Design review of a nanobody against a bacterial ArsR-type protein

The starting design was a 120-residue nanobody, modelled against a bacterial protein with an ArsR-type helix-turn-helix domain.

Target sequence: MLAKKRRKIKKQQKTPKQMEHHLKGVANHRRIEILFIVAENDGVTLDSICEIMNGNIKTISEHTKKLVQSGLINKARKGRGVAHSLSPYGKRFLKFIKYF

Starting nanobody: QVQLQESGGGLVQPGGSLRLSCAASGLTVKYYVMSWYRQAPGKERELVATTFSYTGGTQYADSVKGRFTISRDNAKNTVSLQMNSLKPEDTAVYYCNLKGLRNGRVESYWGQGTQVTVSS

Computed backbone of the complex, before any changes:
């Protein structure tokens, strides 16, 4: 999958340093758990993530912000709440993890 | 219908050990975040240990780190809490809790509890 995408792109935009930056955003077992929760529950809210993980809202919010900053999840408004979903990169990353 | 059955509680001397077990029926524990809580008389229920559904990661209350170990056995549909180096302050009713997300809603199930008493 990734190799075919690289041939289609005019110039590769991501260097090894840029890749490192994105991957460091997920180097935490709680953020990996959140990633799985989002993968299996598209549109999940921050409050639901906090409740399932027995986490406080400040800590879980910080983790979700890091996942957004690393390009692995996206946020969208859903009524008064914020819905979380996997980005395309997040989907590819999670497939890599599941099968190894 | 979902049922959670705790077992393994009892009376033990300080420094002793107990192993709690929680057997689930009516659901598959593999898909749930599993936790042990405890409640001493006159106190609020507090989180003791958690094992996460997707990663198997664990979290512990500071008061039990290094002494308690949570584990799950998805094949036997159980979660266990190994309690070592027990102290009088560990005396409480211990509850099994399972949480999962279904159709955008959090589902949470509780057992009836098992008494642990640590006294000299």
């Amino acid at each position: 999958m990734l190799a075919k995408k690289r041939r289609k792109i005019k110039k590769q935009q991501k260097t090894p340093k840029q890749m490192e930056h994105h991957l460091k955003g997920v180097a935490n077992h709680r953020r990996i758990e959140i990633l799985f929760i989002v993968a299996e529950n598209d549109g999940v809210t921050l409050d639901s993530i906090c409740e399932i993980m027995n986490g406080n809202i400040k800590t879980i919010s910080e983790h979700t912000k890091k996942l957004v900053q690393s390009g692995l999840i996206n946020k969208a408004r859903k009524g008064r709440g914020v819905a979380h979903s996997l980005s395309p990169y997040g989907k590819r990353f999670l497939k890599f993890i599941k099968y190894f | 219908q979902v049922q959670l059955q705790e077992s393994g509680g009892g009376l033990v001397q300080p420094g002793g050990s107990l192993r709690l077990s929680c057997a689930a029926s009516g659901l598959t524990v593999k898909y749930y975040v599993m936790s042990w809580y405890r409640q001493a008389p006159g106190k609020e229920r507090e989180l003791v240990a958690t094992t996460f559904s997707y990663t198997g990661g664990t979290q512990y209350a500071d008061s039990v780190k290094g002494r308690f170990t949570i584990s799950r056995d998805n094949a036997k549909n159980t979660v266990s809490l190994q309690m070592n180096s027990l102290k009088p302050e560990d005396t409480a009713v211990y509850y099994c809790n399972l949480k999962g997300l279904r159709n955008g809603r959090v589902e949470s199930y509780w057992g009836q509890g098992t008494q642990v008493t640590v006294s000299s």

Numbering runs sequentially along each chain and follows no antibody scheme. All complexes were computed, and the binding outcomes are predictions drawn from them, not measurements.

The binder's CDR2 lay along the target helix carrying Glu33, Phe36, Ile37 and Glu40. CDR3 covered the target's Asn41, Ser48, Glu51 and Ile52. The target's Asn54, in a loop, formed hydrogen bonds with binder Ser35, Tyr37, Thr50 and Lys99. Each mutant was built from, and compared with, the best design so far, called the working design.

The first mutant combined S53T and Y54E in CDR2. Ser53 had hydrogen-bonded to target Glu33, and Tyr54 had lain against target Glu33, Phe36, Ile37 and Glu40. The pair was a large predicted loss for binding, and no reliable complex emerged. A new carboxylate near two target glutamates may have been repelled, though the threonine could also have contributed.

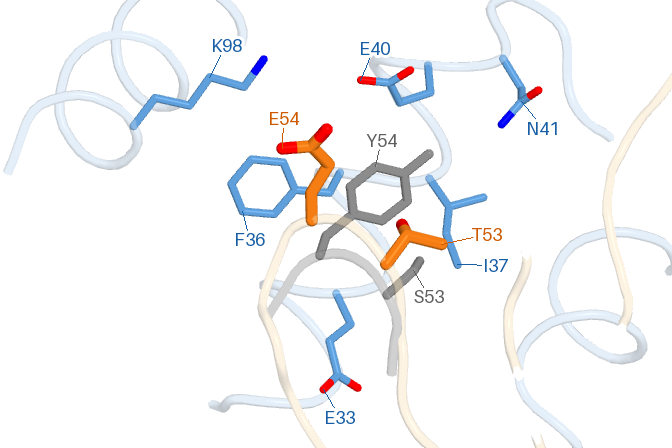
Y54E and S53T near target Glu33, Phe36, Ile37 and Glu40, with old side chains gray, new ones orange and target residues blue. Here and below, any dashes link polar atoms that lie close in one sampled model; the text counts only contacts that most of the models share.

G100L and L101W were then made in CDR3, where Gly100 had grazed target Ile52 and Leu101 had rested on target Asn41 and Ile52. There was reason to expect weaker binding. Trp101 reached further, to target Val44 and Ser48, while Leu100 found no steady partner and binder Ser53 and Tyr54 lost their hydrogen bonds to Glu33. The bulky indole may have shifted the binder's seating.

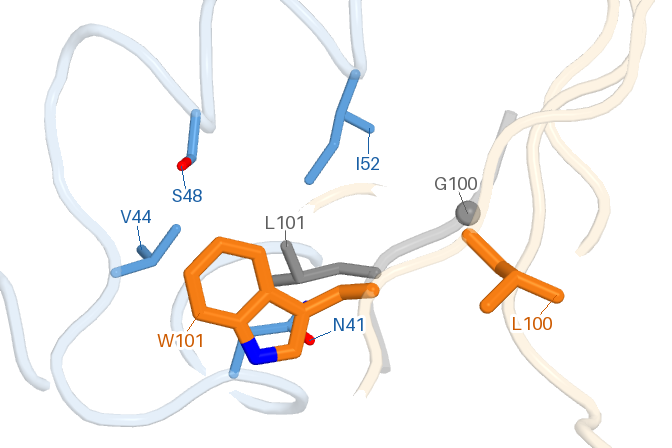
L101W and G100L beside target Asn41, Val44, Ser48 and Ile52.

Another mutant put histidines in CDR3 with L101H and G104H. Leu101 had covered target Asn41 and Ile52, and Gly104 had only brushed target Ser48. It was classed as strongly affinity-reducing in the prediction, and its placement was uncertain. A polar ring was plausibly a poor replacement for leucine against Ile52.

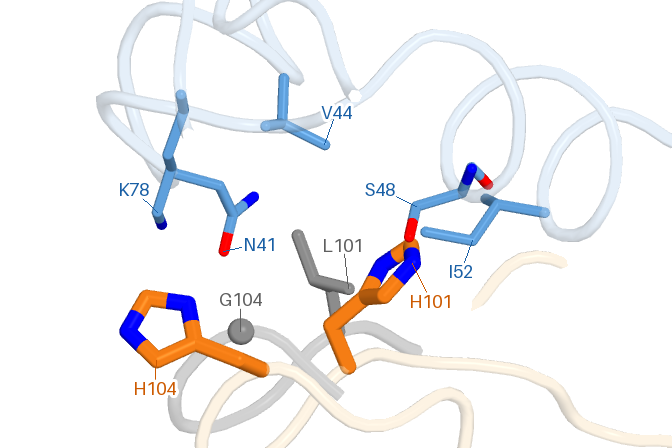
L101H and G104H laid onto the earlier design's pose, near target Asn41, Ser48 and Ile52.

G100L and G104N replaced the CDR3 glycines that had lightly touched target Ile52 and Ser48, respectively. The working design was predicted to be outperformed, and both substitutions were carried forward. Asn104 hydrogen-bonded to the backbone of target Asp42 and, through its own backbone, to Ser48, while Leu100 stayed marginal. Binder Ser53 and Tyr54 gave up their bonds to target Glu33, but Tyr31 now bonded to it and lay against Ile37 and Ile52. Removing the glycines may have stiffened the loop in a useful shape.

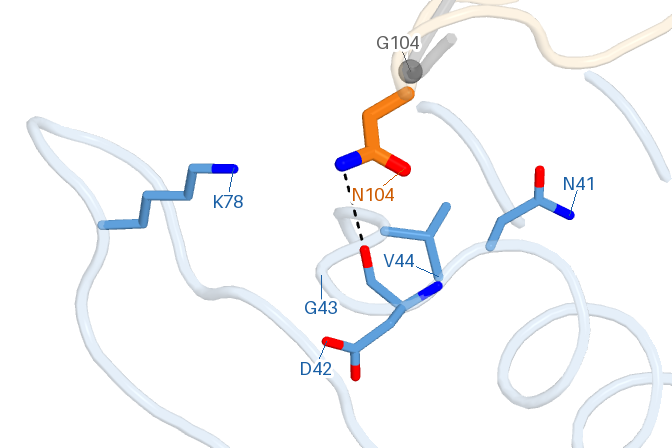
G104N beside target Asn41, Asp42 and Gly43.

V33A and L101I came next. Binder Val33 had leaned on target Ile52, and Leu101 by then touched target Asn41, Val44 and Ile52. This was a predicted gain for binding, and the mutant became the working design. Ala33 only skimmed Ile52, Ile101 kept Asn41 and Ile52, and Asn104 lost its backbone bond to Ser48. These thinner contacts did not explain the improvement.

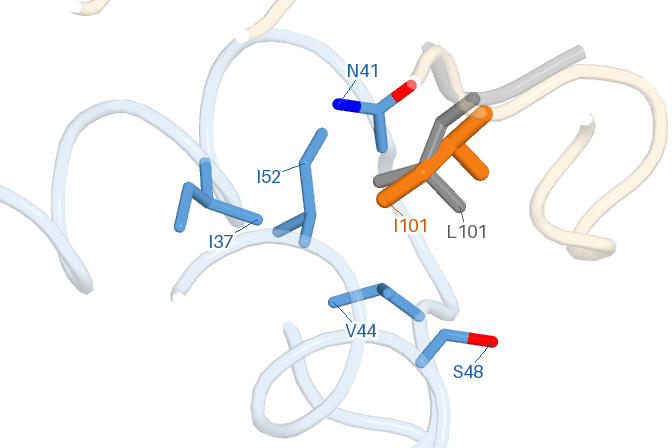
L101I among target Asn41, Val44 and Ile52.

Q59E and I101Q altered a CDR2 glutamine that had hydrogen-bonded to the backbone of target Met53, and the isoleucine lying on target Asn41 and Ile52. Much weaker binding was expected, and the model did not settle on a pose. Glutamate cannot donate a hydrogen bond as an amide does, and glutamine offers Ile52 less nonpolar surface, so either could have been responsible.

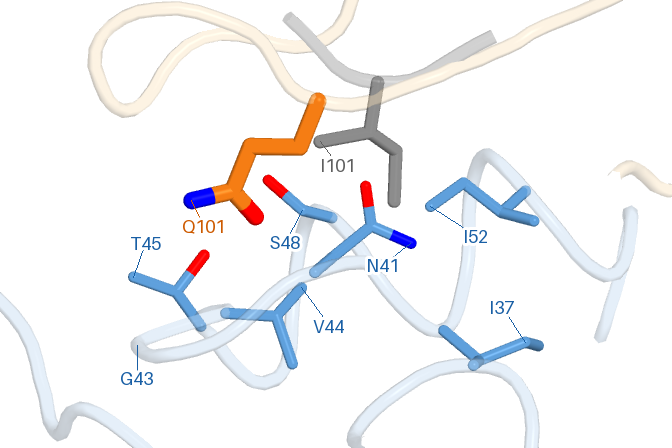
I101Q near target Asn41, Val44 and Ile52.

Y31Q was paired with S35T. Tyr31 had bonded to target Glu33 and touched Ile37, Glu40 and Ile52, whereas Ser35 now barely reached target Asn54. The prediction classed this mutant as affinity-reducing. Gln31 retained only Glu40, Thr35 remained peripheral, and binder Lys99 lost its bond to the target's Glu51 backbone. Glutamine probably could not replace the broad face of the ring.

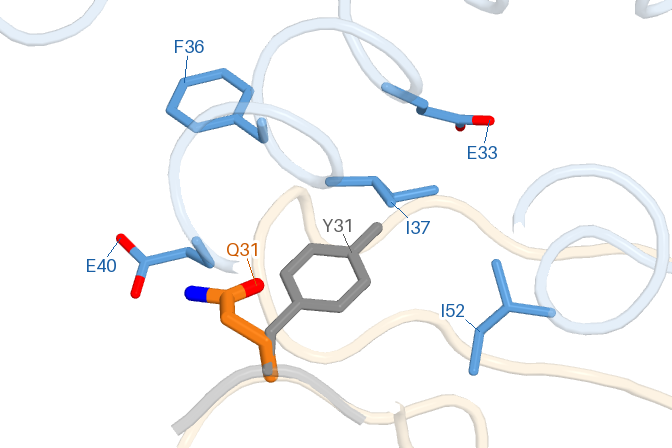
Y31Q with target Glu33, Ile37, Glu40 and Ile52.

In the mutant carrying Y54V and N103D, the outgoing Tyr54 had touched target Phe36 and hydrogen-bonded to target Lys98, while Asn103 had no steady partner. It was predicted to outperform the working design and took its place. Val54 kept the Phe36 contact, and Asp103 stayed free of the target. A small hydrophobic side chain seemed sufficient beside Phe36, but the contacts left the source of the gain unclear.

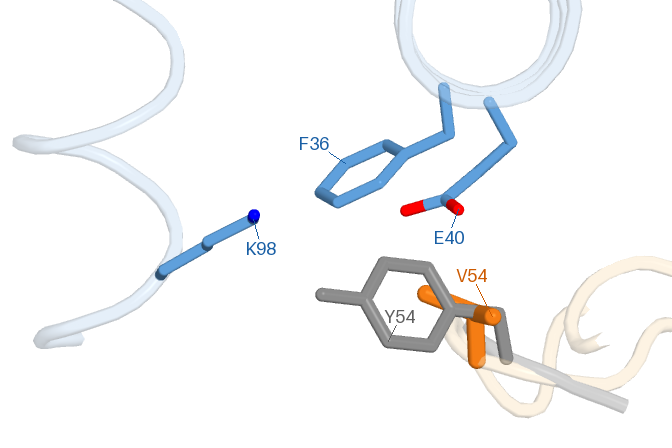
Y54V near target Phe36, Glu40 and Lys98.

S35H and L100Y enlarged residues that had been at the fringes of target Asn54 and Ile52, respectively. Together they were a large predicted loss for binding. His35 gained a hydrogen bond to Asn54 and Tyr100 stayed marginal, but binder Tyr31 let go of Glu33 and Ile37, and Lys30 lost its salt bridge to target Glu40. The added bulk may have tilted CDR1 away from the helix.

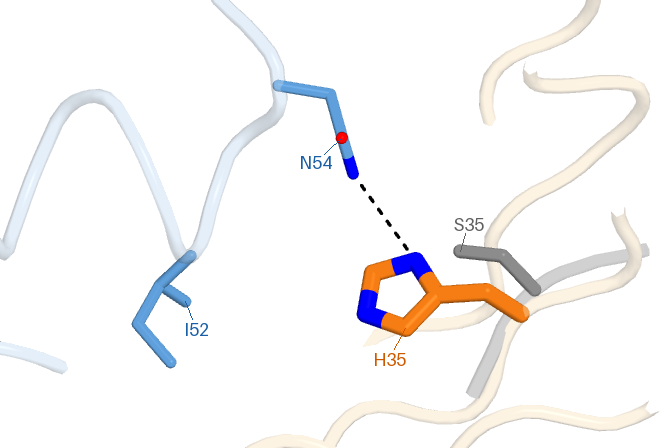
S35H beside target Ile52 and Asn54.

K99F and L100V changed neighbours in CDR3. Lys99 had lain along target Ile52 and bonded to Asn54 and the Glu51 backbone, while Leu100 had just grazed Ile52. There was reason to expect far weaker binding, with no dependable pose. Phenylalanine has no side-chain donor to replace the lysine's amino group, a likely part of the cost.

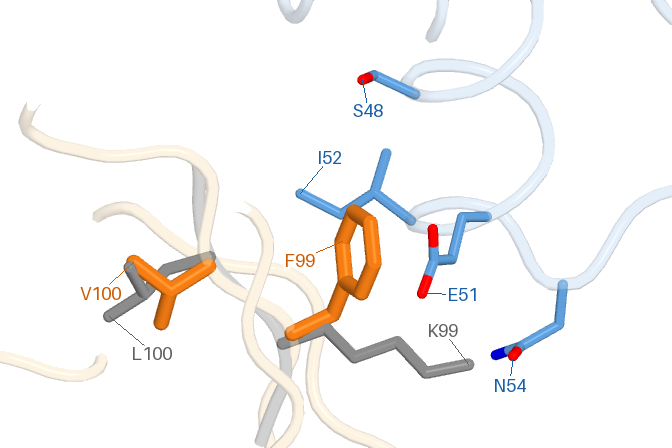
K99F and L100V laid onto the earlier design's pose, near target Glu51, Ile52 and Asn54.

L100V was also tried with N104Y. Leu100 had been in light contact with target Ile52, and Asn104 with target Asp42 and Ser48. The predicted classification was strongly affinity-reducing. Val100 made no steady contact and Tyr104 only brushed Ser48. Binder Tyr32 picked up target Asn41 and Ile52, while Tyr31 lost Glu33, Ile37 and Glu40. The CDR3 changes therefore seemed to act indirectly, by rearranging CDR1.

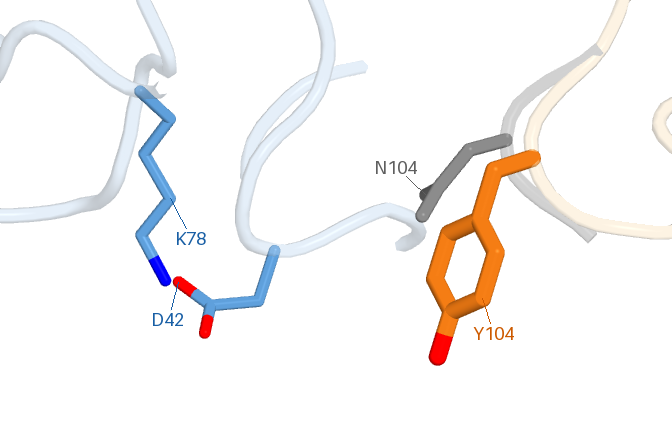
N104Y near target Asp42 and Lys78.

F52L and T55I were made in CDR2. Binder Phe52 had rested on target Glu33 and Met53, and Thr55 had bonded to Glu33 and touched Phe36. The working design was predicted to remain much the better binder. Leu52 no longer reached Met53, and Ile55, lacking a hydroxyl, kept only Phe36. Binder Tyr31 and Lys99 also lost hydrogen bonds. Burying Glu33 with fewer polar partners was probably costly.

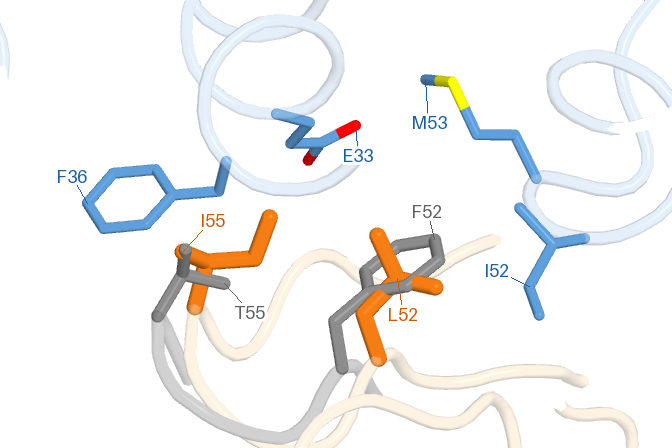
F52L and T55I against target Glu33, Phe36 and Met53.

S35N and F52Y changed the serine at the edge of target Asn54 and the ring against target Glu33 and Met53. The result was a large predicted loss for binding. Asn35 bonded to Asn54 and Tyr52 to the Met53 backbone, yet binder Tyr31 lost Glu33, Ile37 and Glu40. The new hydrogen bonds apparently did not make up for that.

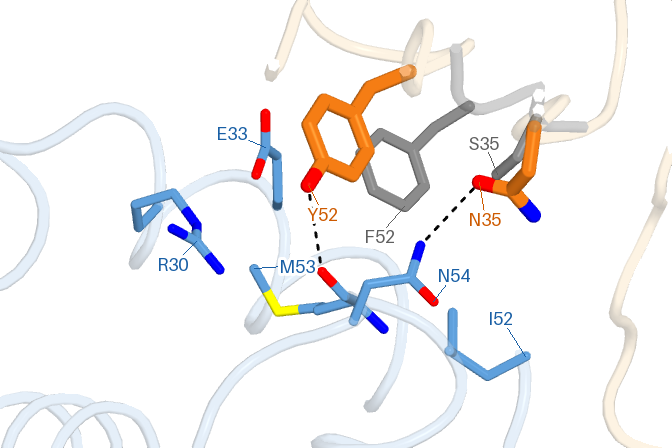
F52Y and S35N near target Glu33, Met53 and Asn54.

Y31H came with K99N. Tyr31 had spanned target Glu33, Phe36, Ile37, Glu40 and Ile52, and Lys99 had engaged target Glu51, Ile52 and Asn54. Binding was expected to be much weaker, and the complex could not be placed with confidence. Both replacements could still form hydrogen bonds but may have been too short to reach the same partners.

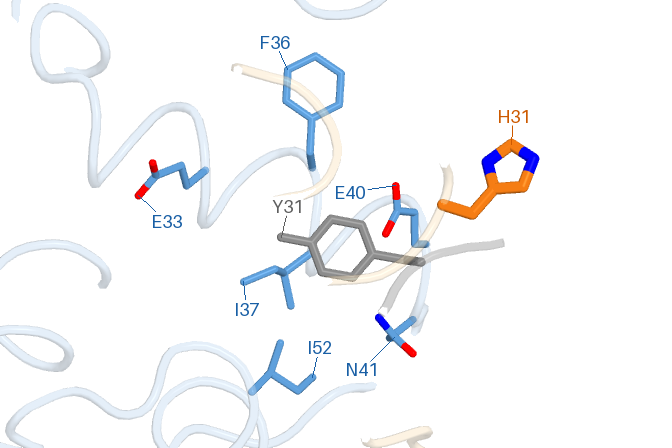
Y31H among target Glu33, Phe36, Ile37, Glu40 and Ile52.

A33E and N104G followed. Binder Ala33 had skimmed target Ile52, and Asn104 had lightly touched target Asp42 and Ser48. This mutant was classed as strongly affinity-reducing in the prediction, without a trustworthy pose. Earlier designs had docked with Gly104, so a charge beside hydrophobic Ile52 was the likelier, though unisolated, cause.

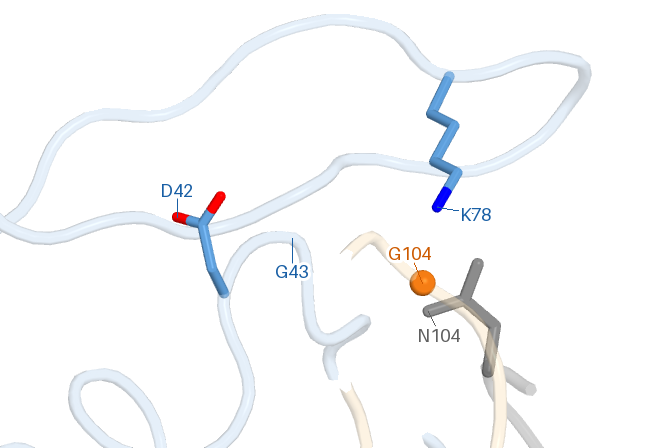
N104G beside target Asp42 and Gly43.

K30R and Y31F were conservative substitutions in CDR1. Lys30 had formed a salt bridge with target Glu40, and Tyr31 had bonded to target Glu33 while covering the nearby helix and Ile52. The working design was predicted to stay far ahead. Arg30 preserved the salt bridge, but Phe31 had no steady contact at all, suggesting that the tyrosine hydroxyl had held the ring in place.

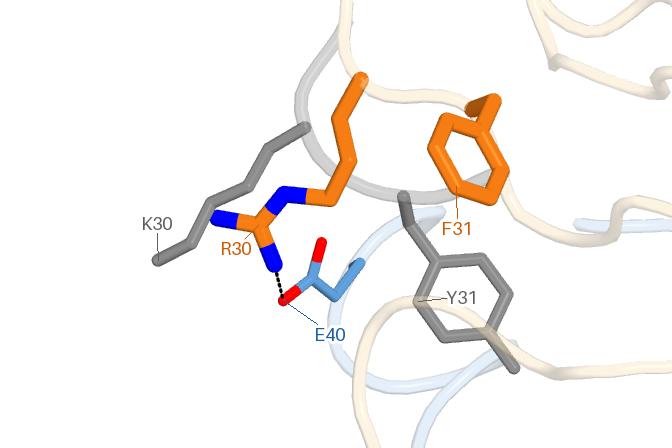
Y31F and K30R near target Glu40, with the old binder laid onto the new pose.

G57S was combined with N104Y. Gly57 had grazed target Glu33, and Asn104 had grazed target Asp42 and Ser48. The pair was predicted to be about binding-neutral and was not kept. Ser57 bonded to Glu33 and Tyr104 lay on target Gly43, while binder Lys99 lost its bond to the Glu51 backbone. Tyr104 was thus tolerated here, hinting that L100V mattered in their earlier pairing, unless Ser57 was compensating.

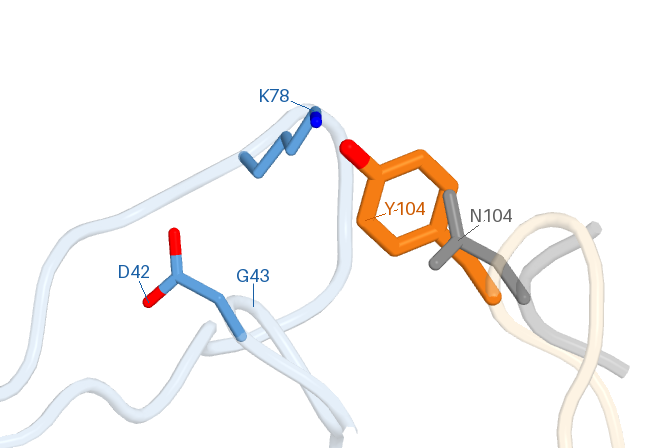
N104Y beside target Asp42 and Gly43.

F52Y was then paired with K99T. Binder Phe52 had contacted target Glu33 and Met53, and Lys99 had reached target Glu51, Ile52 and Asn54. There was reason to expect much weaker binding, and no convincing pose was found. Tyr52 had allowed docking before, so suspicion fell mainly on threonine, which lacks lysine's reach and charge.

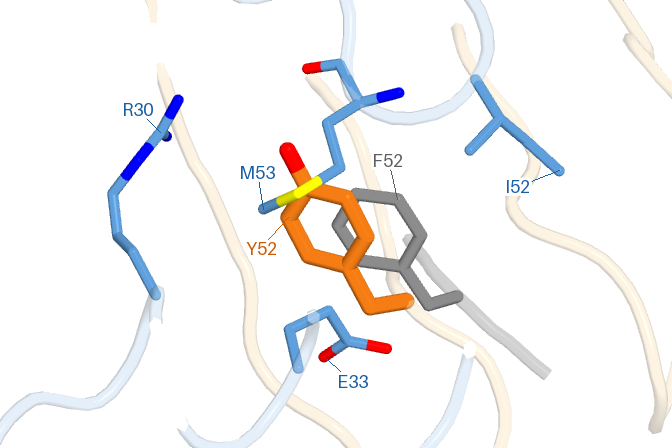
F52Y laid onto the earlier design's pose, near target Arg30, Glu33 and Met53.

The best design overall carried V33A, Y54V, G100L, L101I, N103D and G104N. It had a confidently modelled interface and was predicted to bind far better than the start.

Final nanobody: QVQLQESGGGLVQPGGSLRLSCAASGLTVKYYAMSWYRQAPGKERELVATTFSVTGGTQYADSVKGRFTISRDNAKNTVSLQMNSLKPEDTAVYYCNLKLIRDNRVESYWGQGTQVTVSS

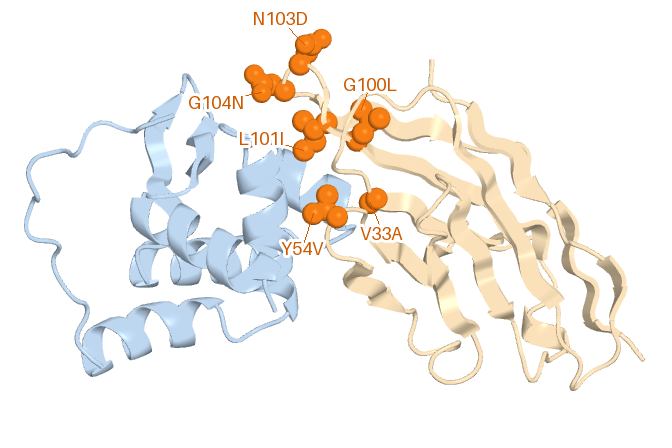
The final complex, with the target pale blue, the binder pale orange and side chains that differ from the start as orange spheres.

Because substitutions came in pairs, preferences at single positions remain inferences. Along the target's Glu33 to Glu40 helix, the predictions favored tyrosine at binder position 31, with its hydroxyl on Glu33 and its ring against Phe36, Ile37, Glu40 and Ile52. They also favored a positive charge at position 30 for Glu40, a hydroxyl at 55 for Glu33, and a compact hydrophobic residue at 54 for Phe36.

Around target Ile52, the predictions favored an aliphatic residue at binder position 101, a small uncharged one at 33, and leucine at 100 despite its slight contact. Lys99 supplied a long donor for Asn54 and the Glu51 backbone, and every mutant replacing it lost a reliable pose. Binder Phe52 and Gln59 served target Met53, with Gln59 also bonding to target Arg30. Framework Tyr37 and Leu47 held target Asn54, and binder Val106 covered Ser48 and Glu51.

The predictions disfavored mutants with new acidic residues at binder positions 33, 54 or 59, polar or bulky residues at 101, or anything larger than serine at 35. Extra hydrogen bonds did not rescue predicted binding when they came at the expense of Tyr31's hold on the helix.